User: The target is acyl-CoA dehydrogenase from Actinomycetes, possibly just one domain: MDFKPNQSGLDRLFTTIAAEVESVDELLRGEYAGRAPEEIVAPAARAFEAIGIESLSEEWIVDYARAVSADEPFSINLG

The starting antibody Fv, with each chain numbered sequentially: VH: QVQLQESGAELVRPGASVKLSCKASGYTFRIASFNWVKQRPGQGLEWIGNIITSNGVTNYNQKFKDKATLTVDKSSNTAYIQLSSPTSEDSAVYYCTRTDISGEYWGQGTTLTVSA VL: DIQLTQSPALMSASPGEKVTMTCSASSSSYWFYWYQQKPRSSPKPWIYLTSKLESGVPARFSGSGSGTSYSLTISSMEAEDAATYYCQQSGFGSKTFGGGTKLELK

The two are predicted to dock like this:
């Protein structure tokens, strides 16, 4: 998973968010890799909500669920 | 799979600080958030705020930022809300919710009554 | 902050009738939910991500919407559907509930 900050001046907060995003990705892949994408949409949405990230589009979550299902890399950009 | 047990009903005098609790049990995941929701009798739902279990970061509804303080004890999977300087406007049912990858769970609610 | 307006505040329907209630946001939201609450009970998650039914929610329920306009539809009213329904938006570090639509059995 690629993660890039795209807002200057918030480097410490952004670094904390990056670590939480990596933890979410590891958790979801550990629990759901190989399952059908439709089984992953709800868990993925809840995982990102649980770390305060609720600005991602529904389409983004569905695309992410497909990547988790296939255990493939996925890029996350906040901004 | 996850059960939330909120603390029992409270009757307090105005100004007496109160702290309500919400304990999560069952099969819980480490990445989660707790939310608190207020509902006055016959009224709708108001989101108070949340706390992220992994790092303790809080977000508050602006209306409640000087009223409520949210904390979490990760080792016991217990969330707390402390209400400062309660008034009769704070009399309500307070719901705790917890969201993790397995679901969104709601407690039974704690009734707080602030006597005049 | 996003303001949510639910309409109508109160409605009734007979068994078998189609029910539609609406929720308007003051600006676009990314994540949109519906909750069902019966008297003396906690709200229950009902619909998430605009249109996806929570586990155990009957198939007669559907959700739709985009941008600032969202709706919950019951294709055929049943007695157990009488409840108050709340919409909710989550995003930008906050959550907002609508005022609720109370649905009564006629």
């Amino acid at each position: 998973m690629d993660f890039k900050p795209n807002q200057s001046g918030l480097d410490r907060l952004f670094t904390t968010i990056a670590a939480e995003v990596e933890s979410v990705d590891e958790l979801l892949r550990g629990e759901y890799a190989g399952r059908a994408p439709e089984e992953i949409v709800a868990p993925a949405a809840r995982a990102f909500e649980a770390i305060g990230i609720e600005s991602l589009s529904e389409e983004w979550i569905v695309d992410y669920a497909r990547a988790v299902s296939a255990d493939e890399p996925f890029s996350i950009n906040l901004g | 799979q996850v059960q939330l047990q909120e603390s029992g009903a409270e009757l307090v005098r105005p100004g007496a600080s109160v702290k309500l609790s919400c304990k999560a049990s069952g099969y819980t995941f480490r990445i989660a958030s707790f939310n608190w929701v207020k509902q006055r009798p016959g009224q709708g739902l108001e989101w108070i705020g949340n706390i992220i279990t992994s790092n303790g970061v809080t977000n508050y509804n602006q209306k409640f930022k000087d009223k409520a303080t949210l904390t979490v004890d990760k080792s016991s999977n217990t969330a707390y809300i402390q209400l400062s300087s309660p008034t009769s406007e704070d009399s309500a049912v307070y719901y705790c919710t917890r969201t993790d990858i397995s679901g969104e769970y709601w407690g039974q609610g704690t009734t707080l009554t602030v006597s005049a | 902050d996003i303001q949510l307006t639910q309409s109508p505040a109160l409605m009734s329907a007979s068994p078998g009738e189609k029910v539609t209630m609406t929720c308007s946001a003051s600006s676009s939201s990314y994540w949109f939910y519906w909750y069902q609450q019966k008297p003396r009970s906690s709200p229950k998650p009902w619909i998430y991500l605009t249109s996806k039914l929570e586990s155990g929610v009957p198939a007669r329920f559907s959700g739709s919407g985009s941008g600032t306009s969202y709706s919950l539809t019951i294709s055929s009213m049943e007695a157990e559907d009488a409840a108050t329904y709340y919409c909710q938006q989550s995003g930008f570090g906050s959550k907002t509930f609508g005022g609720g639509t109370k649905l009564e059995l006629k």

All structures and binding effects here are computed rather than measured.

Would heavy-chain I31V+N55K+S102A likely tighten or compromise the hold on the target?

Model: It is predicted to compromise it severely. Heavy-chain I31 originally rests against target S23, V24 and L27, while heavy-chain N55 and S102 only graze the surface. The variant cannot be placed reliably, so contacts cannot explain the loss. The starting design remains the reference.

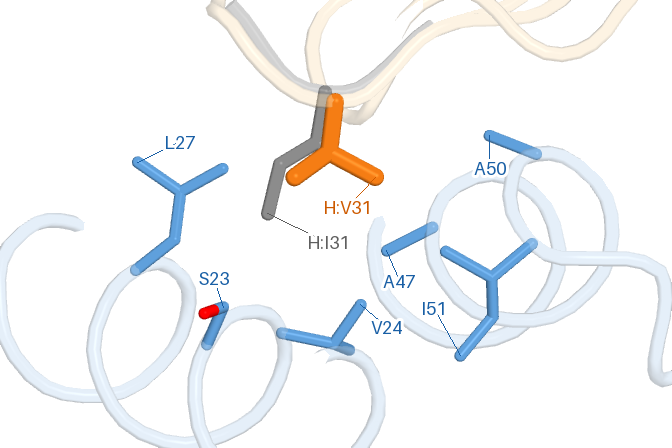
Heavy-chain I31V near target S23, V24 and L27, with the old side chain gray, the new orange and target residues blue. Dashes in these pictures mark polar contacts in a single prediction; the text follows the consensus of the predictions, so the two can differ.

User: With heavy-chain S33D+N55L, would the complex be more or less stable?

Model: Much less stable, by prediction. Heavy-chain S33 originally lies against target A50, where a charge may be unwelcome, but no dependable structure emerges and neither substitution can be singled out.

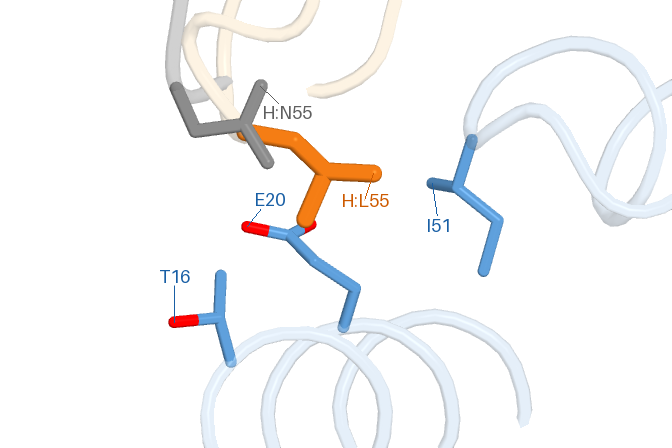
Heavy-chain N55L, overlaid on the earlier pose, near target T16, E20 and I51.

User: Would light-chain G91L be worth keeping?

Model: Yes, predicted binding improves, making this the reference. This CDR-L3 position loses its backbone hydrogen bond to target E54, so the benefit appears indirect. Light-chain Y30 and L49 now reach target E58 and A45, respectively, and light-chain Y33 hydrogen-bonds to target E49.

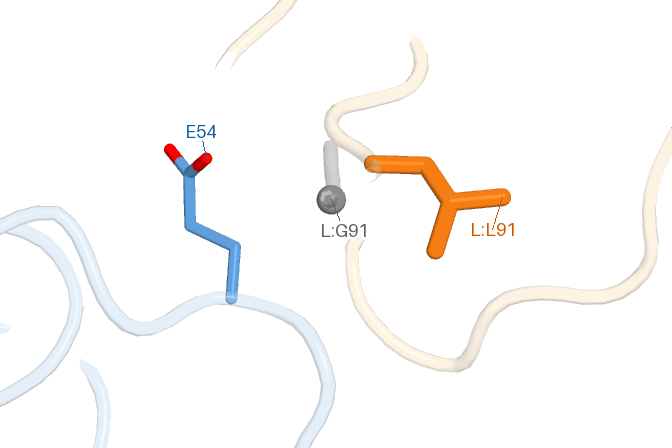
Light-chain G91L beside target E54.

User: Might heavy-chain I31Q+I52S with light-chain W31M bind better or more poorly?

Model: Far poorer binding is expected. Light-chain W31 covers target A45, E49, E54 and I61, whereas methionine only skims that patch. Heavy-chain Q31 and S52 add hydrogen bonds, but Q31 abandons target V24 and L27. The polar gains probably cannot replace the lost packing.

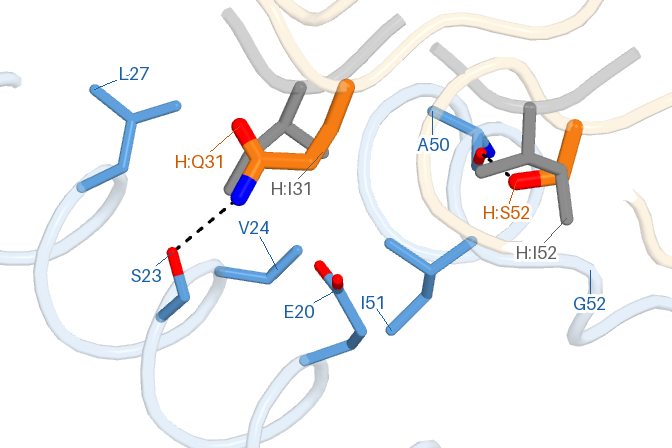
Heavy-chain I31Q+I52S near target S23, V24, L27, A50 and I51.

User: Rate heavy-chain F29L+S54A+G103Y as positive, negative or null for affinity.

Model: Strongly negative, as modelled. Heavy-chain L29 loses the ring's contacts with target L27 and E31, and heavy-chain A54 lacks the hydroxyl that bonded to target E20. Either loss could matter. Heavy-chain Y103, despite its bulk, hardly reaches target R46.

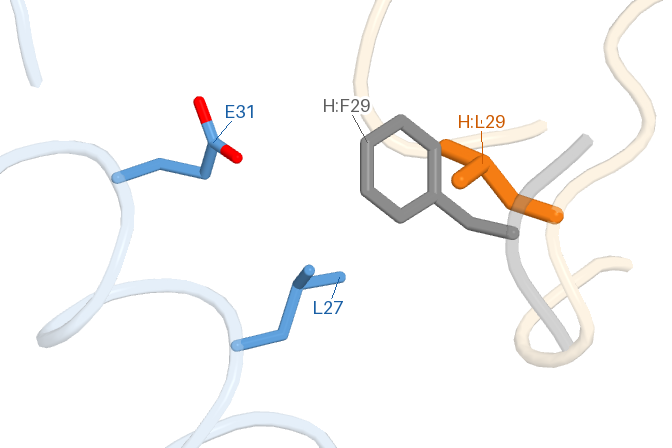
Heavy-chain F29L near target L27 and E31.

User: What happens to binding with heavy-chain F29Y+T99I+I101P?

Model: Predicted binding improves, and this becomes the reference. Heavy-chain Y29 keeps a ring on target L27 and E31. In CDR-H3, I99 touches target E49 as well as R46, while P101 retains target L27, P43 and A47 but gives up other contacts, including a backbone hydrogen bond. Proline may stiffen the loop, though no substitution's contribution is isolated.

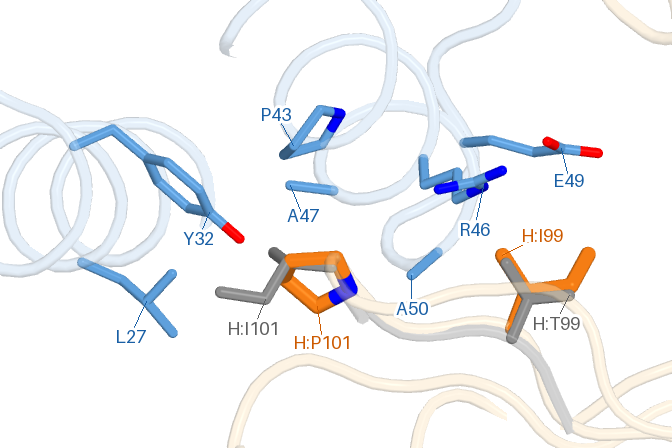
Heavy-chain T99I+I101P near target P43, R46, A47 and E49.

User: Would heavy-chain Y29G+I31V+A32V loosen or tighten the hold?

Model: It is expected to loosen it. Heavy-chain G29 has no side chain to cover target L27 and E31, and the shorter heavy-chain V31 loses target S23. Heavy-chain V32 adds little near target A50. Thinner CDR-H1 packing is the likely cause.

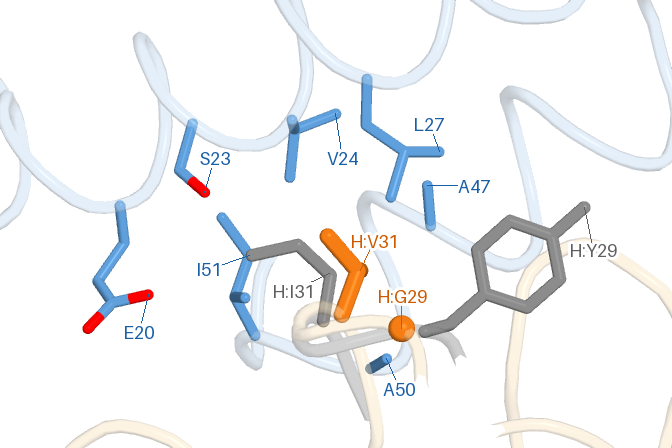
Heavy-chain Y29G+I31V near target S23, V24 and L27.

User: Would heavy-chain Y29K+D100E+S102W make the complex more or less stable?

Model: Far less stable, in the prediction. Heavy-chain K29 trades aromatic packing for a salt bridge to target E31, which heavy-chain W102 also touches. Heavy-chain E100 stays peripheral, and heavy-chain I99 loses target R46. A surface charge pair, competing with water, may be poor compensation.

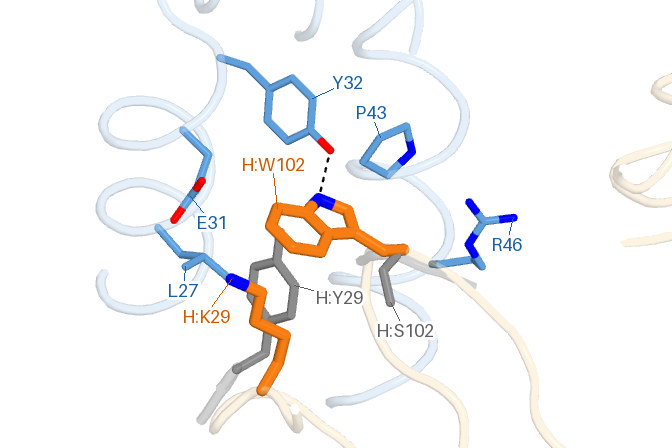
Heavy-chain Y29K+S102W near target L27, E31 and R46.

User: If heavy-chain S33D+I52F were adopted, would it be worth keeping?

Model: No, computed binding declines sharply. Heavy-chain F52 extends contact from target I51 to A50 and G52, but heavy-chain D33 puts a negative charge near target E54. Repulsion is plausible, since both designs containing this aspartate fare badly, though neither tests it alone.

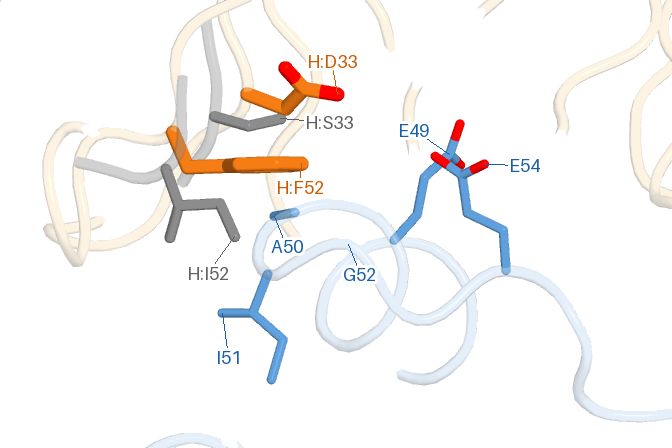
Heavy-chain S33D+I52F near target A50, I51, G52 and E54.

User: Might heavy-chain S33K bind more poorly, or better?

Model: Similar binding is expected, so serine stays. Lysine keeps the contact with target A50, adding a salt bridge to target E54 and a hydrogen bond to target E49's backbone. The cost of desolvating lysine, or packing lost elsewhere, may cancel those gains.

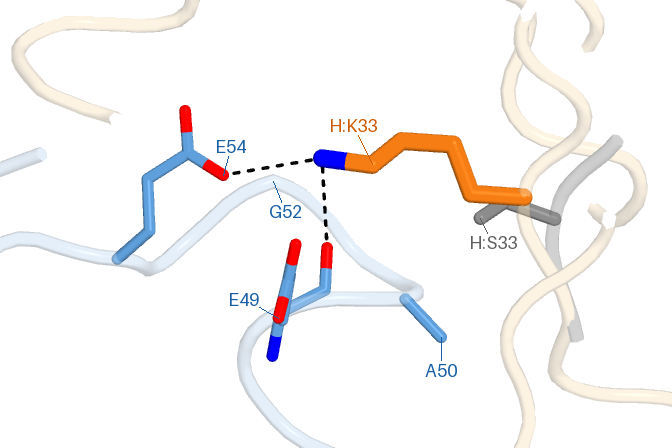
Heavy-chain S33K near target E49, A50 and E54.

User: Rate light-chain W31Y+K95S for affinity.

Model: Heavily negative, by prediction. In the reference, light-chain W31 packs broadly and light-chain K95 forms salt bridges with target E49 and E54. Serine cannot supply that charge, which may matter, but the variant has no trustworthy pose to inspect.

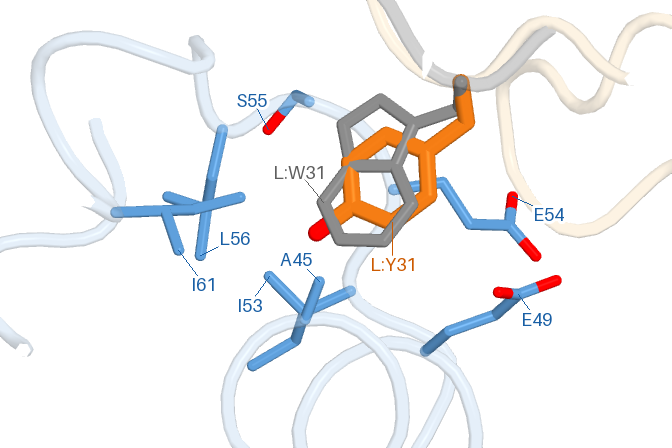
Light-chain W31Y near target A45, E49, E54 and I61.

User: What happens when the binder carries heavy-chain I99L with light-chain W31F?

Model: Modelled binding improves, and both enter the reference. Heavy-chain L99 adds target A50 to R46 and E49. Light-chain F31 gives up tryptophan's hydrogen bonds to the target backbone but keeps its packing and also rests on target L56. Those bonds thus seem dispensable, although either substitution could drive the gain.

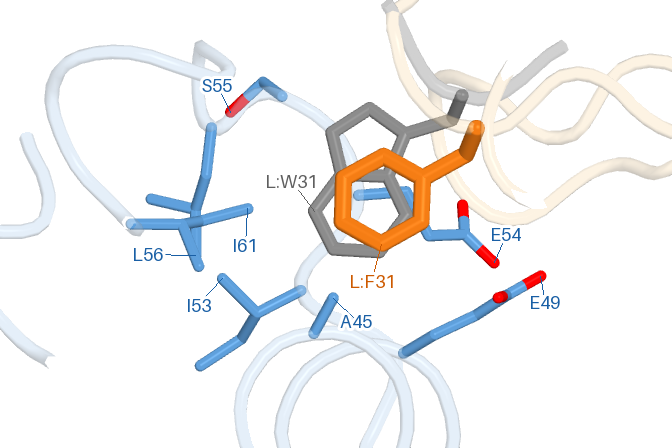
Light-chain W31F near target A45, E49, L56 and I61.

User: Would light-chain F31L+L91Y strengthen or compromise the hold?

Model: A much weaker hold is predicted. Light-chain L31 retains only target E54 from the patch the ring covered, and light-chain Y91 loses leucine's contact with target S55. As with methionine earlier, hydrophobicity alone seems insufficient at light-chain 31.

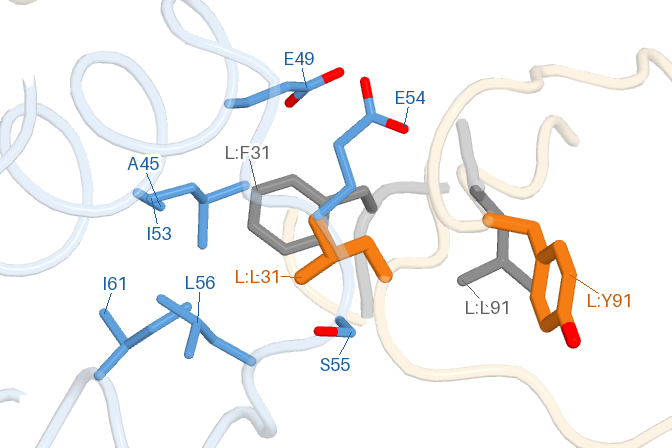
Light-chain F31L+L91Y near target E54, S55 and L56.

User: With heavy-chain Y29E+L99I+P101R, is the complex more or less stable?

Model: Much less stable, as computed. Heavy-chain E29 loses the ring's packing, and heavy-chain I99 keeps only target E49. Heavy-chain R101 hydrogen-bonds to target Y32 but loses target A47 and the backbone bond to target R46. Charged residues may fit poorly around target L27.

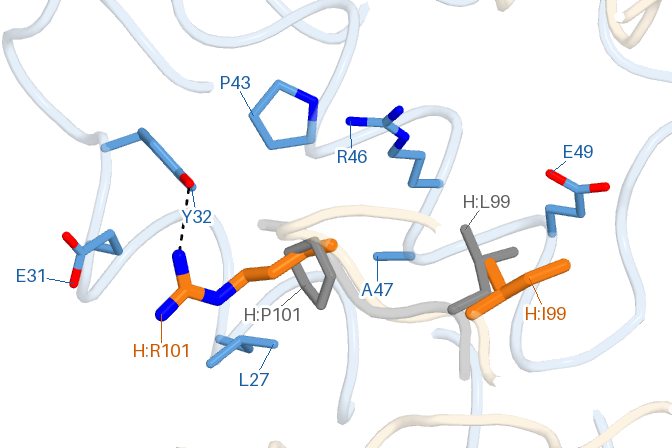
Heavy-chain L99I+P101R near target L27, Y32, R46 and E49.

User: Is heavy-chain R30Y+G103R with light-chain S90G worth adopting?

Model: No, predicted binding declines. Heavy-chain Y30 loses arginine's hydrogen bond to target S23's backbone and its contact with target L27. Light-chain G90 loses serine's bond to target E49, and heavy-chain R103 only brushes target R46. The missing bonds may contribute.

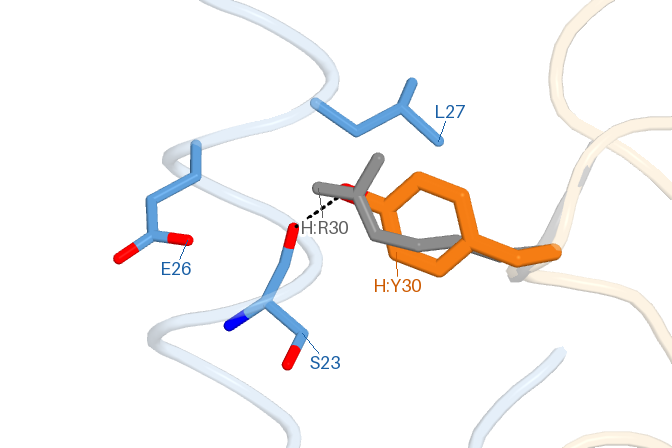
Heavy-chain R30Y near target S23, E26 and L27.

User: Might light-chain Y30F+L49Q bind better or more poorly?

Model: Binding is expected to be similar, so the reference stands. Light-chain F30 still lies against target E58 and I61, suggesting the hydroxyl matters little. Light-chain Q49 gains a hydrogen bond to target A42's backbone but loses target A45, while light-chain F31 loses target L56 and I61. These shifts may offset each other.

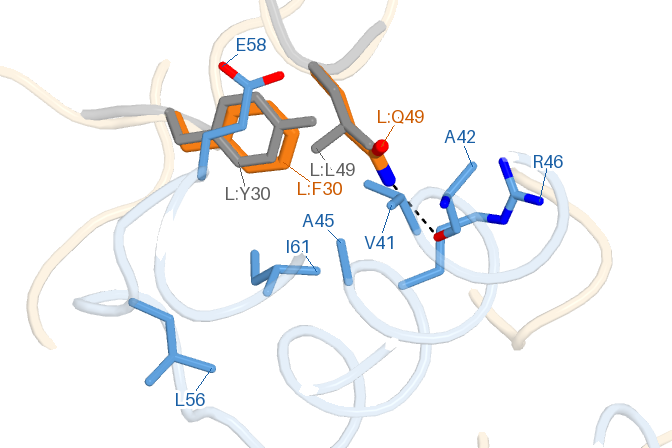
Light-chain Y30F+L49Q near target A42, A45, E58 and I61.

User: Which design is best overall?

Model: The one carrying heavy-chain F29Y+T99L+I101P and light-chain W31F+G91L, predicted to bind far better than the start: VH: QVQLQESGAELVRPGASVKLSCKASGYTYRIASFNWVKQRPGQGLEWIGNIITSNGVTNYNQKFKDKATLTVDKSSNTAYIQLSSPTSEDSAVYYCTRLDPSGEYWGQGTTLTVSA VL: DIQLTQSPALMSASPGEKVTMTCSASSSSYFFYWYQQKPRSSPKPWIYLTSKLESGVPARFSGSGSGTSYSLTISSMEAEDAATYYCQQSLFGSKTFGGGTKLELK

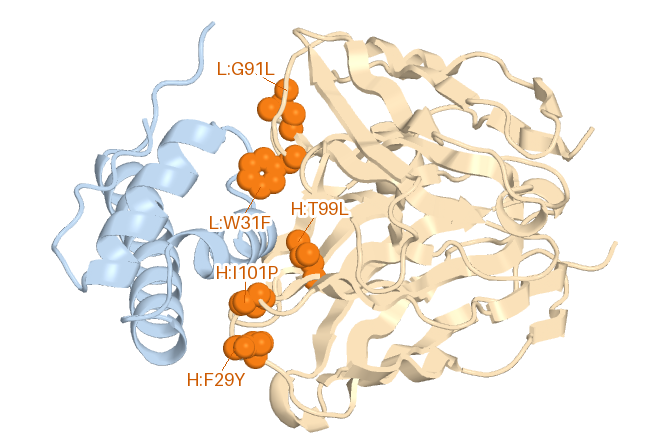
The final complex, with the target pale blue, the binder pale orange and substituted side chains as orange spheres.

User: What does this target want from a binder?

Model: The predictions favor close packing on its helices: an aromatic ring at heavy-chain 29 over target L27 and E31, isoleucine at heavy-chain 31 against target V24 and L27, and heavy-chain L99 and P101 along target P43 to A50. They also favor phenylalanine or tryptophan at light-chain 31, near target A45, E49 and I61, and leucine at light-chain 91, the only gain isolated to one substitution.

Polar partners surround that packing in the preferred design. Heavy-chain R30 and S54 bond to target S23 and E20, respectively, while light-chain Y33, S90 and K95 engage the acidic target pair E49 and E54.

Mostly from combined substitutions, the predictions argue against removing the rings at heavy-chain 29 or light-chain 31, placing aspartate at heavy-chain 33, stripping those polar partners, or trading packing for an extra hydrogen bond or salt bridge.